A protein surface rich in lysine and arginine poses a double problem of recognition. Its positive charges need partners to replace the water lost on binding, while the hydrocarbon stems of those side chains, and the nonpolar residues between them, need something to pack against. The target here, the bacterial large ribosomal subunit protein uL5, presented such a surface to an antibody Fv.

The target sequence was: MSSLLEQYRKKIVPAMQKAFDIENVMAVPRVEKVVINVGIGKVAKDEKFLEKAQKDLALLSGQKAVFRTAKQSISGFKTRQGMRIGLVVTLRGKRMYDFIDRLIHVALPRSKDFRGIDSKNFDSSGNLNLGIKEHSIFPEITYESLKDIFGLEVTVVTTAKNRERGIELLKLMGFPIKKDK

The starting design was: VH: DVQLQESGPSLVKPSQTLSLTCSVTGDKITYSYWSWIRKFPGNRLEYMGYVNSSGSSTYNPSLKSRISITRDTSKNQYYLDLNSVTTEDTATYYCANDDLDYWGQGTLVTVSA VL: DIVLTQSPATLSVTPGNSVSLSCRASQSVYDDLHWYQQKSHESPRLLIKFTTERASGIPSRFSGSGSGTDFTLSINSVETEDFGMYFCQQEEDDPSTFGGGTKLEIK

Computed backbone of the complex, before any changes:
Amino acid sequence: MSSLLEQYRKKIVPAMQKAFDIENVMAVPRVEKVVINVGIGKVAKDEKFLEKAQKDLALLSGQKAVFRTAKQSISGFKTRQGMRIGLVVTLRGKRMYDFIDRLIHVALPRSKDFRGIDSKNFDSSGNLNLGIKEHSIFPEITYESLKDIFGLEVTVVTTAKNRERGIELLKLMGFPIKKDK
Amino acid sequence: DVQLQESGPSLVKPSQTLSLTCSVTGDKITYSYWSWIRKFPGNRLEYMGYVNSSGSSTYNPSLKSRISITRDTSKNQYYLDLNSVTTEDTATYYCANDDLDYWGQGTLVTVSA
Amino acid sequence: DIVLTQSPATLSVTPGNSVSLSCRASQSVYDDLHWYQQKSHESPRLLIKFTTERASGIPSRFSGSGSGTDFTLSINSVETEDFGMYFCQQEEDDPSTFGGGTKLEIK
């Protein structure tokens, strides 16, 4: 059982109902999924790097990453159709809650440059897009060379439908969101 | 292609510990979550618990005092121990990855004197 | 515990016809509802995850719908290989629970 899920049900749902005058529990915003994305265009042919990157993503997320491929050639970026351009992991359910918990309480506190999440990182639908410069902020990750370190783009997809509700949901979940203004 | 196979005794006496092994081939267990599920006579399925990619386990609360799920990454195996069994624990036991898209064949364990 | 009630308990169908299998939860499970097929002497097989997402290798004639407490597995143009047991499962609340199953059999 994830303690974050229990906190959502027992504490966050009632707080969201009060904050936004939501009568129906079914209408309370929740996190739907977490998408972890790694761009690999410049290293797409480095099989050793890609093998390590896939293992690291599986270790920090608990799920195997899949390759994303280009749908058409993009001449300005030297990208060809069918070329592997990214690694993606989509987390739902227990893996999602486990990952969020580690991100908030372990990984982000280990980041030297992290100053909190800006409210502008939320889109108009209430989803959070967070860039992590070095995946090594997760303690499960070991490396022998700094060249093995890569960045992550973490997207927290919510059912909030607007920015204000998305921000409040994730703030109540413990995401370190900066004060506005 | 990932394959899972349960092994262990088919008959266990009441009050003893039921111990099963899941052997995984085709992938390393280190990087994923791994589950045990059982099916009772009468087609009732029960999710028993899982071990995550860091080696930590989570259990069905109804079994929490009796169940242990562990793994050995050097052998690529994970294990179920169920203590103090009764005839009510007679079931077919399955190992599976936690997405439940790869399952073992299942092994019937009968608990009787 | 969240109780999942599947209906009907048995569904007889002629191959080529379409069917719908129901799963009703005792409280909301949002979209955290999954469907499995189990044929005689086989292990369960994941069909649908998160209400609507077909698992790898599952034919497009299988589809899922619903939300909250009411969920449906639809099989368009049933084939002879589709006969067997079908189970729903929720992972919204601990412990995860399964429905009692629907048997799909040849008419």

Antibody residues carry the prefix H: or L: for the heavy or light chain and are numbered sequentially along each; residues without a prefix belong to the target. All structures and effects described here came from computation, not from experiment.

In the starting model, the first heavy-chain binding loop, CDR-H1, lay against helical residues from Lys55 to Leu59 and from Lys94 to Asp98. Aspartates of CDR-H3 met Lys94 and Arg95, and the light chain reached Arg9, Met26, Arg30 and Arg92. Each mutant carried one substitution and was compared with the working design, the best obtained up to that point.

The first mutant changed H:Thr30 to Ile, at a CDR-H1 position that had no consistent contact with the target. Introducing isoleucine greatly increased the predicted affinity. The new side chain packed against Leu59, and nearby H:Ser32 gained a hydrogen bond to Arg95. Isoleucine keeps the branched shape of threonine but is longer and wholly nonpolar, which probably let it cover an exposed part of the leucine. This mutant became the working design.

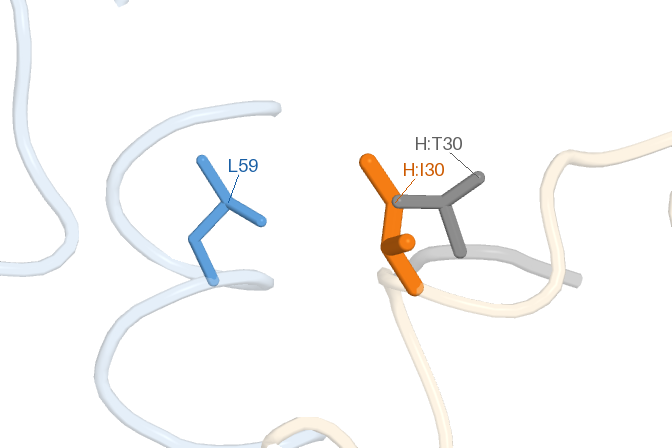
H:Thr30 to Ile is shown beside Leu59, with the old side chain in gray, the new one in orange and target residues in blue. Throughout, dashed lines are the polar contacts of just the one model drawn; the text follows the consensus of the predictions, so the two can differ.

The neighboring substitution, H:Tyr31 to Val, replaced a ring that rested on Lys55, Ala58 and Leu59. It made the predicted binding much weaker, and the complex could no longer be modelled reliably. Valine is nonpolar, but presumably too short to span this stretch of helix as the ring had.

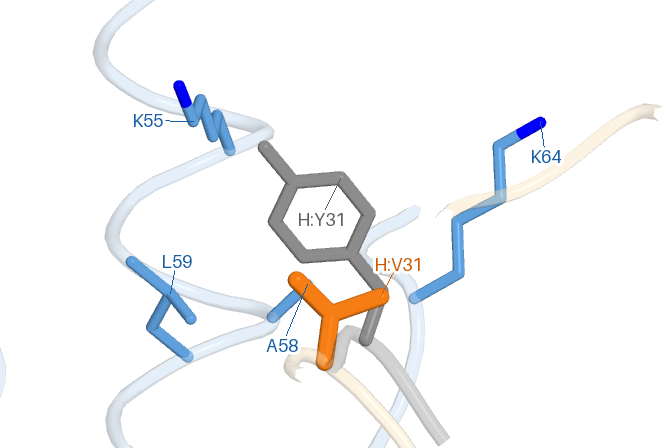
H:Tyr31 to Val is shown with Lys55, Ala58, Leu59 and Lys64.

H:Ser32 to Thr added a methyl group to the CDR-H1 residue that hydrogen-bonded to Arg95. The prediction was that binding fell sharply. Threonine lay against Gly62 and Gln63 and lacked the hydrogen bond, while H:Asp98 formed a salt bridge to Arg95. A branch so near the backbone may have turned the hydroxyl away or crowded the target's loop. The added packing evidently did not compensate.

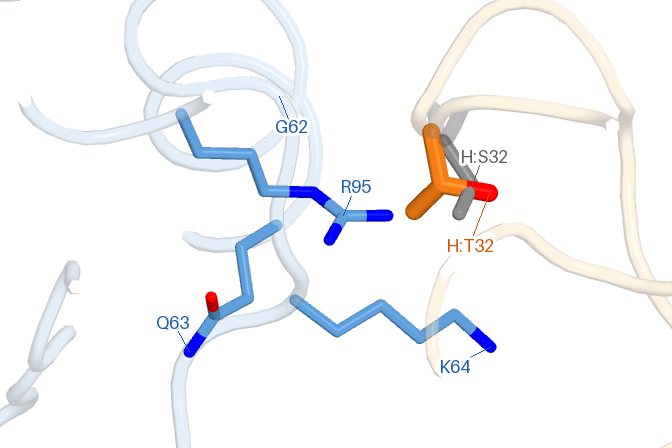
H:Ser32 to Thr is shown with Gly62, Gln63, Lys64 and Arg95.

H:Tyr33 to Ser altered a CDR-H1 residue that packed against Gly62, Lys94, Arg95 and the target's Asp98, and also hydrogen-bonded to that aspartate. Predicted binding with serine worsened greatly, and no dependable arrangement of the complex emerged. Serine retains a hydroxyl, but without the ring it could probably neither reach the aspartate nor cover the stems of the basic residues.

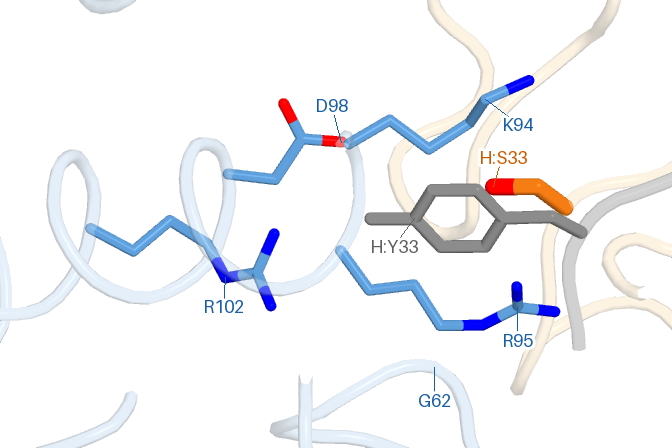
H:Tyr33 to Ser, laid onto the earlier design's pose, is shown with Gly62, Lys94, Arg95, Asp98 and Arg102.

In CDR-L1, L:Tyr30 to Leu replaced a ring that lay against Met26 and Arg30. Computed binding deteriorated relative to the working design. Leucine kept the contact with Arg30 but lost Met26, which suggested that the breadth of the ring was needed to touch both. Aromatic faces also interact favorably with methionine sulfur and with the guanidinium group of arginine.

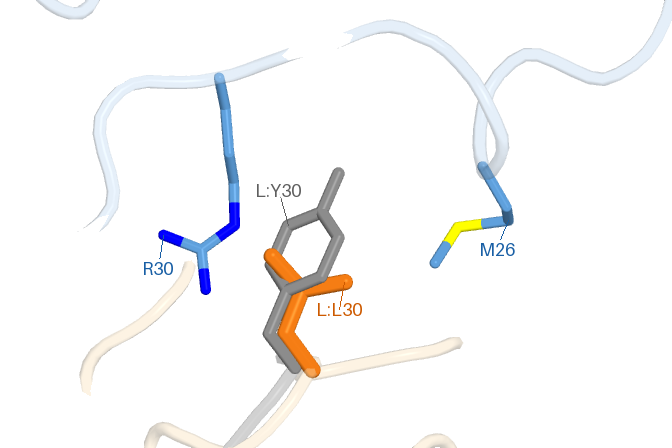
L:Tyr30 to Leu is shown with Met26 and Arg30.

H:Tyr31 to Gly removed altogether the side chain that covered Lys55, Ala58 and Leu59. This greatly decreased the predicted affinity and left the placement of the antibody uncertain. As with valine, lost packing was the likely cause, and glycine may also have loosened the loop.

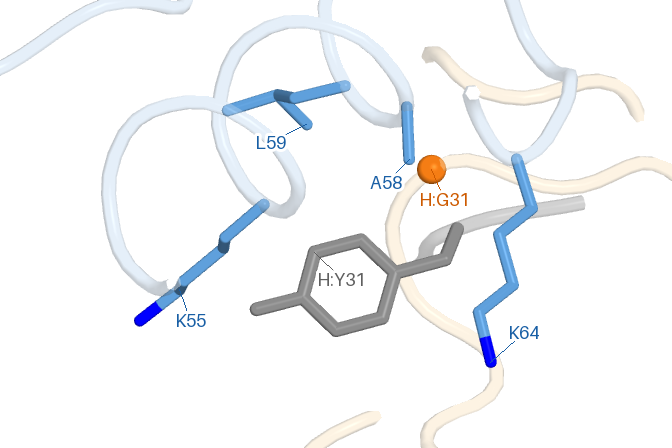
H:Tyr31 to Gly is shown with Lys55, Ala58, Leu59 and Lys64.

H:Asn52 to Asp put a charge on a CDR-H2 residue that only grazed the target's Asp98. The substitution made the modelled binding weaker. The new carboxylate sat close to that of Asp98, and since the shape had hardly changed, repulsion was the probable reason. Even on a largely basic surface, the nearest charge can matter most.

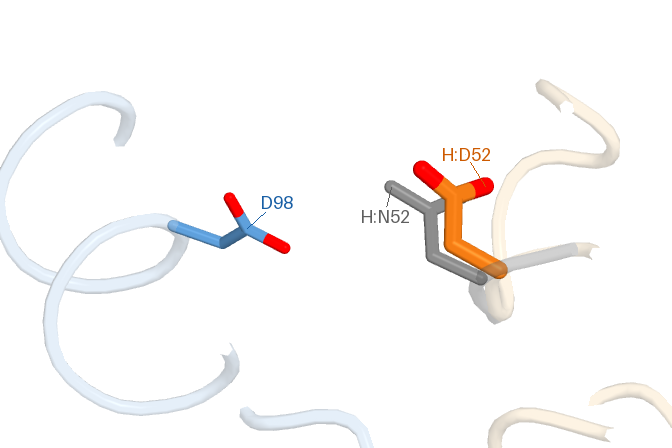
H:Asn52 to Asp is shown with the target's Asp98.

H:Tyr33 to Gln placed an amide where the ring had packed among Gly62, Lys94 and Arg95 and its hydroxyl had bonded to Asp98. By the calculation, binding was down steeply, with no trustworthy model of the complex. Glutamine reaches farther than serine and can donate a hydrogen bond, but it apparently could not stand in for a broad, rigid ring.

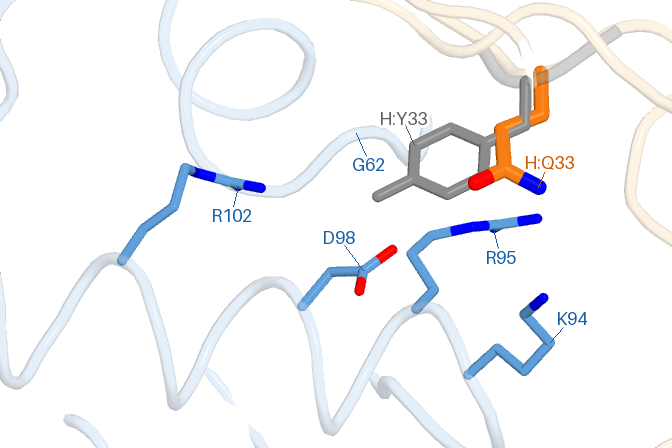
H:Tyr33 to Gln is shown with Gly62, Lys94, Arg95, Asp98 and Arg102.

In CDR-L3, L:Asp94 to Tyr changed a residue that touched Met1, at the target's amino terminus. Predicted binding with tyrosine held about level. The ring packed on Met1 as the aspartate had, and the substitution was not carried forward. Chain ends are often mobile, so extra surface offered there may earn little.

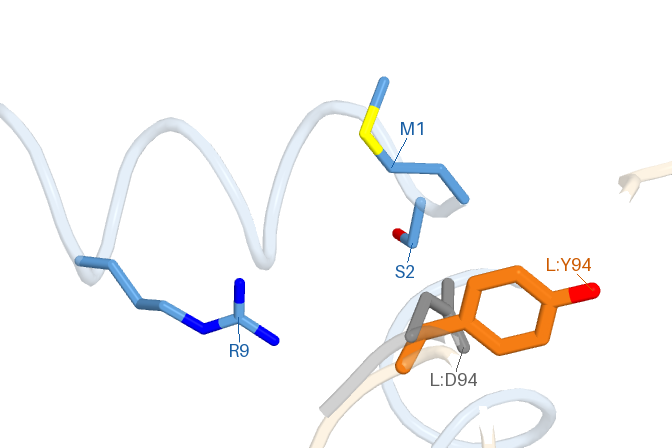
L:Asp94 to Tyr is shown with Met1, Ser2 and Arg9.

L:Tyr30 to Met offered a flexible chain in place of the ring on Met26 and Arg30. Against the working design, the predicted binding declined. Like leucine, methionine touched only Arg30, and in the heavy chain the salt bridge from H:Asp27 to Lys64 was also lost. The shared failure to engage Met26 suggested that nonpolar character alone was insufficient here.

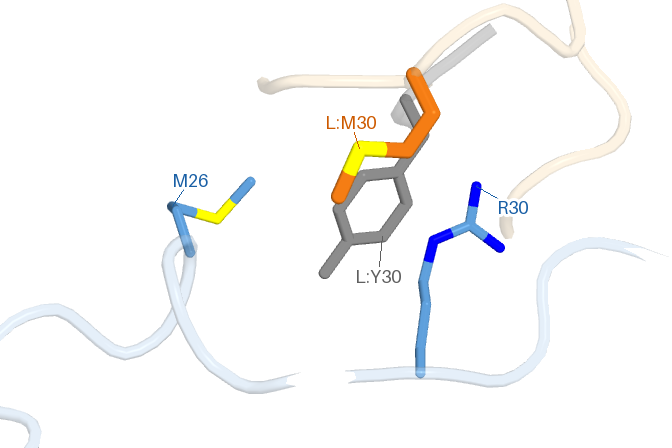
L:Tyr30 to Met is shown with Met26 and Arg30.

H:Asp99 to Asn neutralized a CDR-H3 residue that formed a salt bridge with Arg95. Introducing the amide decreased the predicted affinity. Asparagine still hydrogen-bonded to Arg95, and neighboring H:Asp98 took up a salt bridge with it. Because aspartate and asparagine are nearly the same size, the loss pointed to the value of the charge at this particular position.

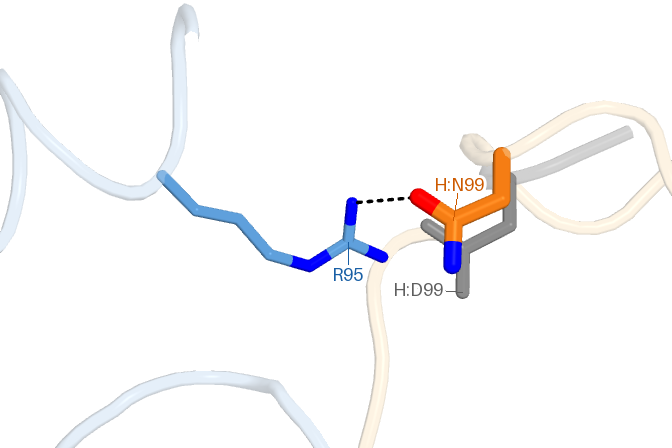
H:Asp99 to Asn is shown with Arg95.

H:Tyr31 to Asp exchanged the ring on Lys55, Ala58 and Leu59 for a short acid. It made the computed binding far weaker, and the antibody found no well-defined position on the target. Any attraction to Lys55 was probably outweighed by the lost packing and by the cost of holding a carboxylate against alanine and leucine.

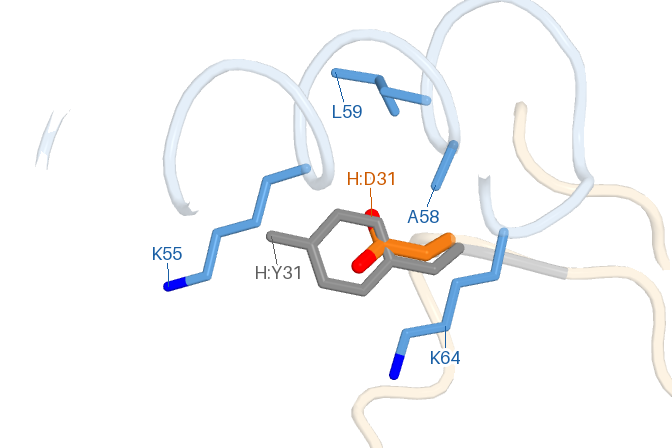
H:Tyr31 to Asp is shown with Lys55, Ala58, Leu59 and Lys64.

L:Asp94 to His put an imidazole in place of the carboxylate that touched Met1. Binding was predicted to be essentially flat. Histidine merely brushed Met1, and the working design kept its aspartate. With three such different side chains faring alike, this position appeared to contribute little.

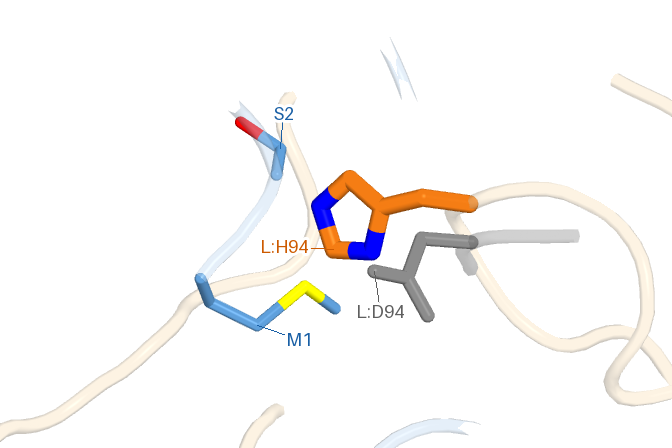
L:Asp94 to His is shown with Met1 and Ser2.

H:Tyr33 to Arg brought a positive charge to the position that packed on Gly62, Lys94 and Arg95 and bonded to Asp98. Modelled binding with arginine worsened severely, and its contacts could not be assigned with confidence. Arginine might in principle have paired with the target's aspartate, but it gave up the ring and would probably have faced repulsion from Lys94 and Arg95.

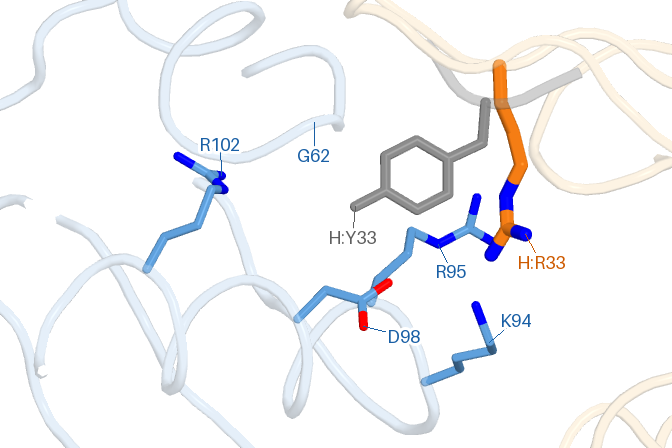
H:Tyr33 to Arg is shown with Gly62, Lys94, Arg95, Asp98 and Arg102.

H:Asp99 to Tyr replaced the salt bridge partner of Arg95 with an aromatic residue. Predicted binding fell below that of the working design. Tyrosine packed on Arg95 and hydrogen-bonded to the backbone of Arg92, while H:Asp98 shifted its packing from Lys94 to Arg95 and formed a salt bridge there. As with asparagine, the new contacts apparently did not repay the loss of the original ion pair.

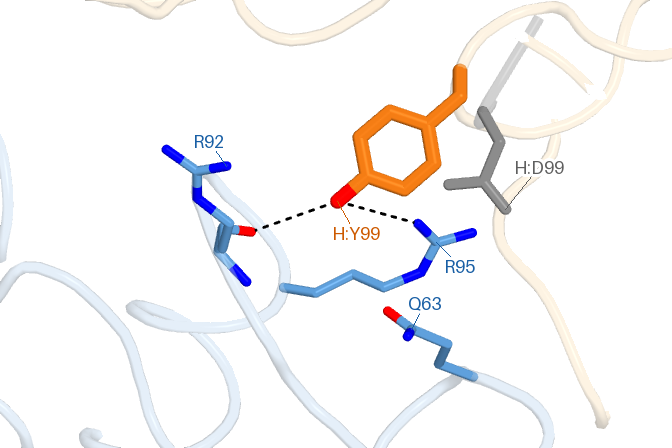
H:Asp99 to Tyr is shown with Gln63, Arg92 and Arg95.

H:Tyr33 to Glu tested a negative charge in place of the ring that contacted Gly62, Lys94, Arg95 and Asp98. Introducing it lowered the predicted affinity drastically, and no reliable complex was obtained. Glutamate could complement the basic residues but would repel the target's aspartate. Since neutral, positive and negative replacements all fared badly, the missing phenolic ring was the simplest explanation.

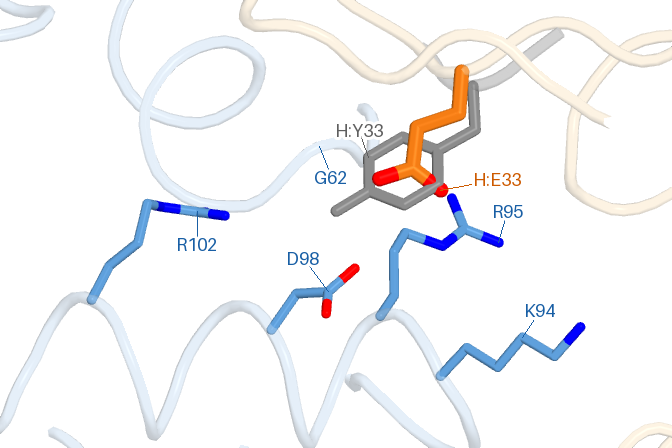
H:Tyr33 to Glu is shown with Gly62, Lys94, Arg95, Asp98 and Arg102.

H:Ser32 to Asn replaced the hydroxyl that hydrogen-bonded to Arg95 with an amide. It made the predicted binding stronger, and this mutant became the working design. Asparagine kept the hydrogen bond, although the salt bridge between H:Asp27 and Lys64 disappeared. The contacts alone did not explain the gain. Being longer than serine, and lacking threonine's branch next to the backbone, asparagine may have met the arginine with better geometry.

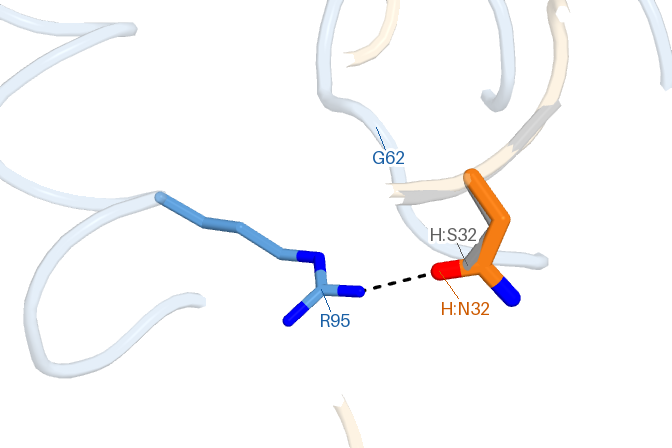
H:Ser32 to Asn is shown with Gly62 and Arg95.

The best design overall thus combined H:Thr30 to Ile with H:Ser32 to Asn. It was predicted to bind far better than the starting design, and its interface was modelled with confidence.

Its sequence was: VH: DVQLQESGPSLVKPSQTLSLTCSVTGDKIIYNYWSWIRKFPGNRLEYMGYVNSSGSSTYNPSLKSRISITRDTSKNQYYLDLNSVTTEDTATYYCANDDLDYWGQGTLVTVSA VL: DIVLTQSPATLSVTPGNSVSLSCRASQSVYDDLHWYQQKSHESPRLLIKFTTERASGIPSRFSGSGSGTDFTLSINSVETEDFGMYFCQQEEDDPSTFGGGTKLEIK

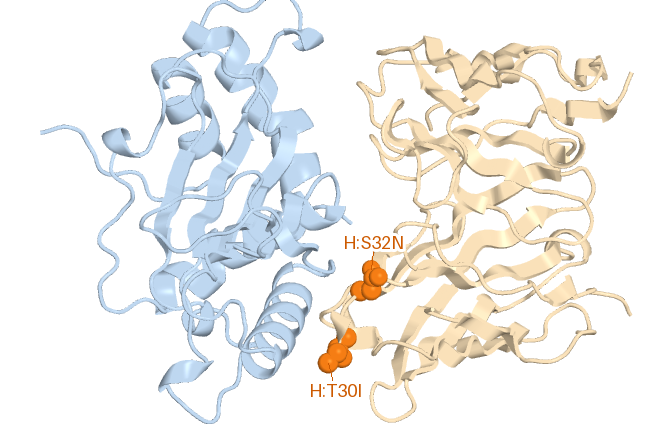
The final complex is shown with the target in pale blue, the binder in pale orange and the side chains that differ from the start as orange spheres.

The predictions favored a binder anchored through CDR-H1, with a nonpolar side chain at H:30 against Leu59, tyrosine at H:31 across Lys55, Ala58 and Leu59, and tyrosine at H:33 packing on Lys94 and Arg95 while bonding to the target's Asp98. Arg95 was best served by a hydrogen-bonding residue at H:32, preferably asparagine, and a carboxylate at H:99. In the light chain, tyrosine at L:30 was preferred for spanning Met26 and Arg30, whereas L:94 was tolerant. Other acids paired with basic residues in the final model, H:Asp98 with Lys94, L:Asp31 and L:Glu53 with Arg92, and L:Glu92 and L:Asp93 with Arg9, although their importance was not tested.

The changes to avoid, by the same predictions, were trading the tyrosines at H:31, H:33 or L:30 for nonaromatic side chains, placing threonine at H:32, removing the charge at H:99, and putting an acid at H:52 beside the target's Asp98. For all its positive charge, this site favored acids only at particular positions, around a core of aromatic and nonpolar packing.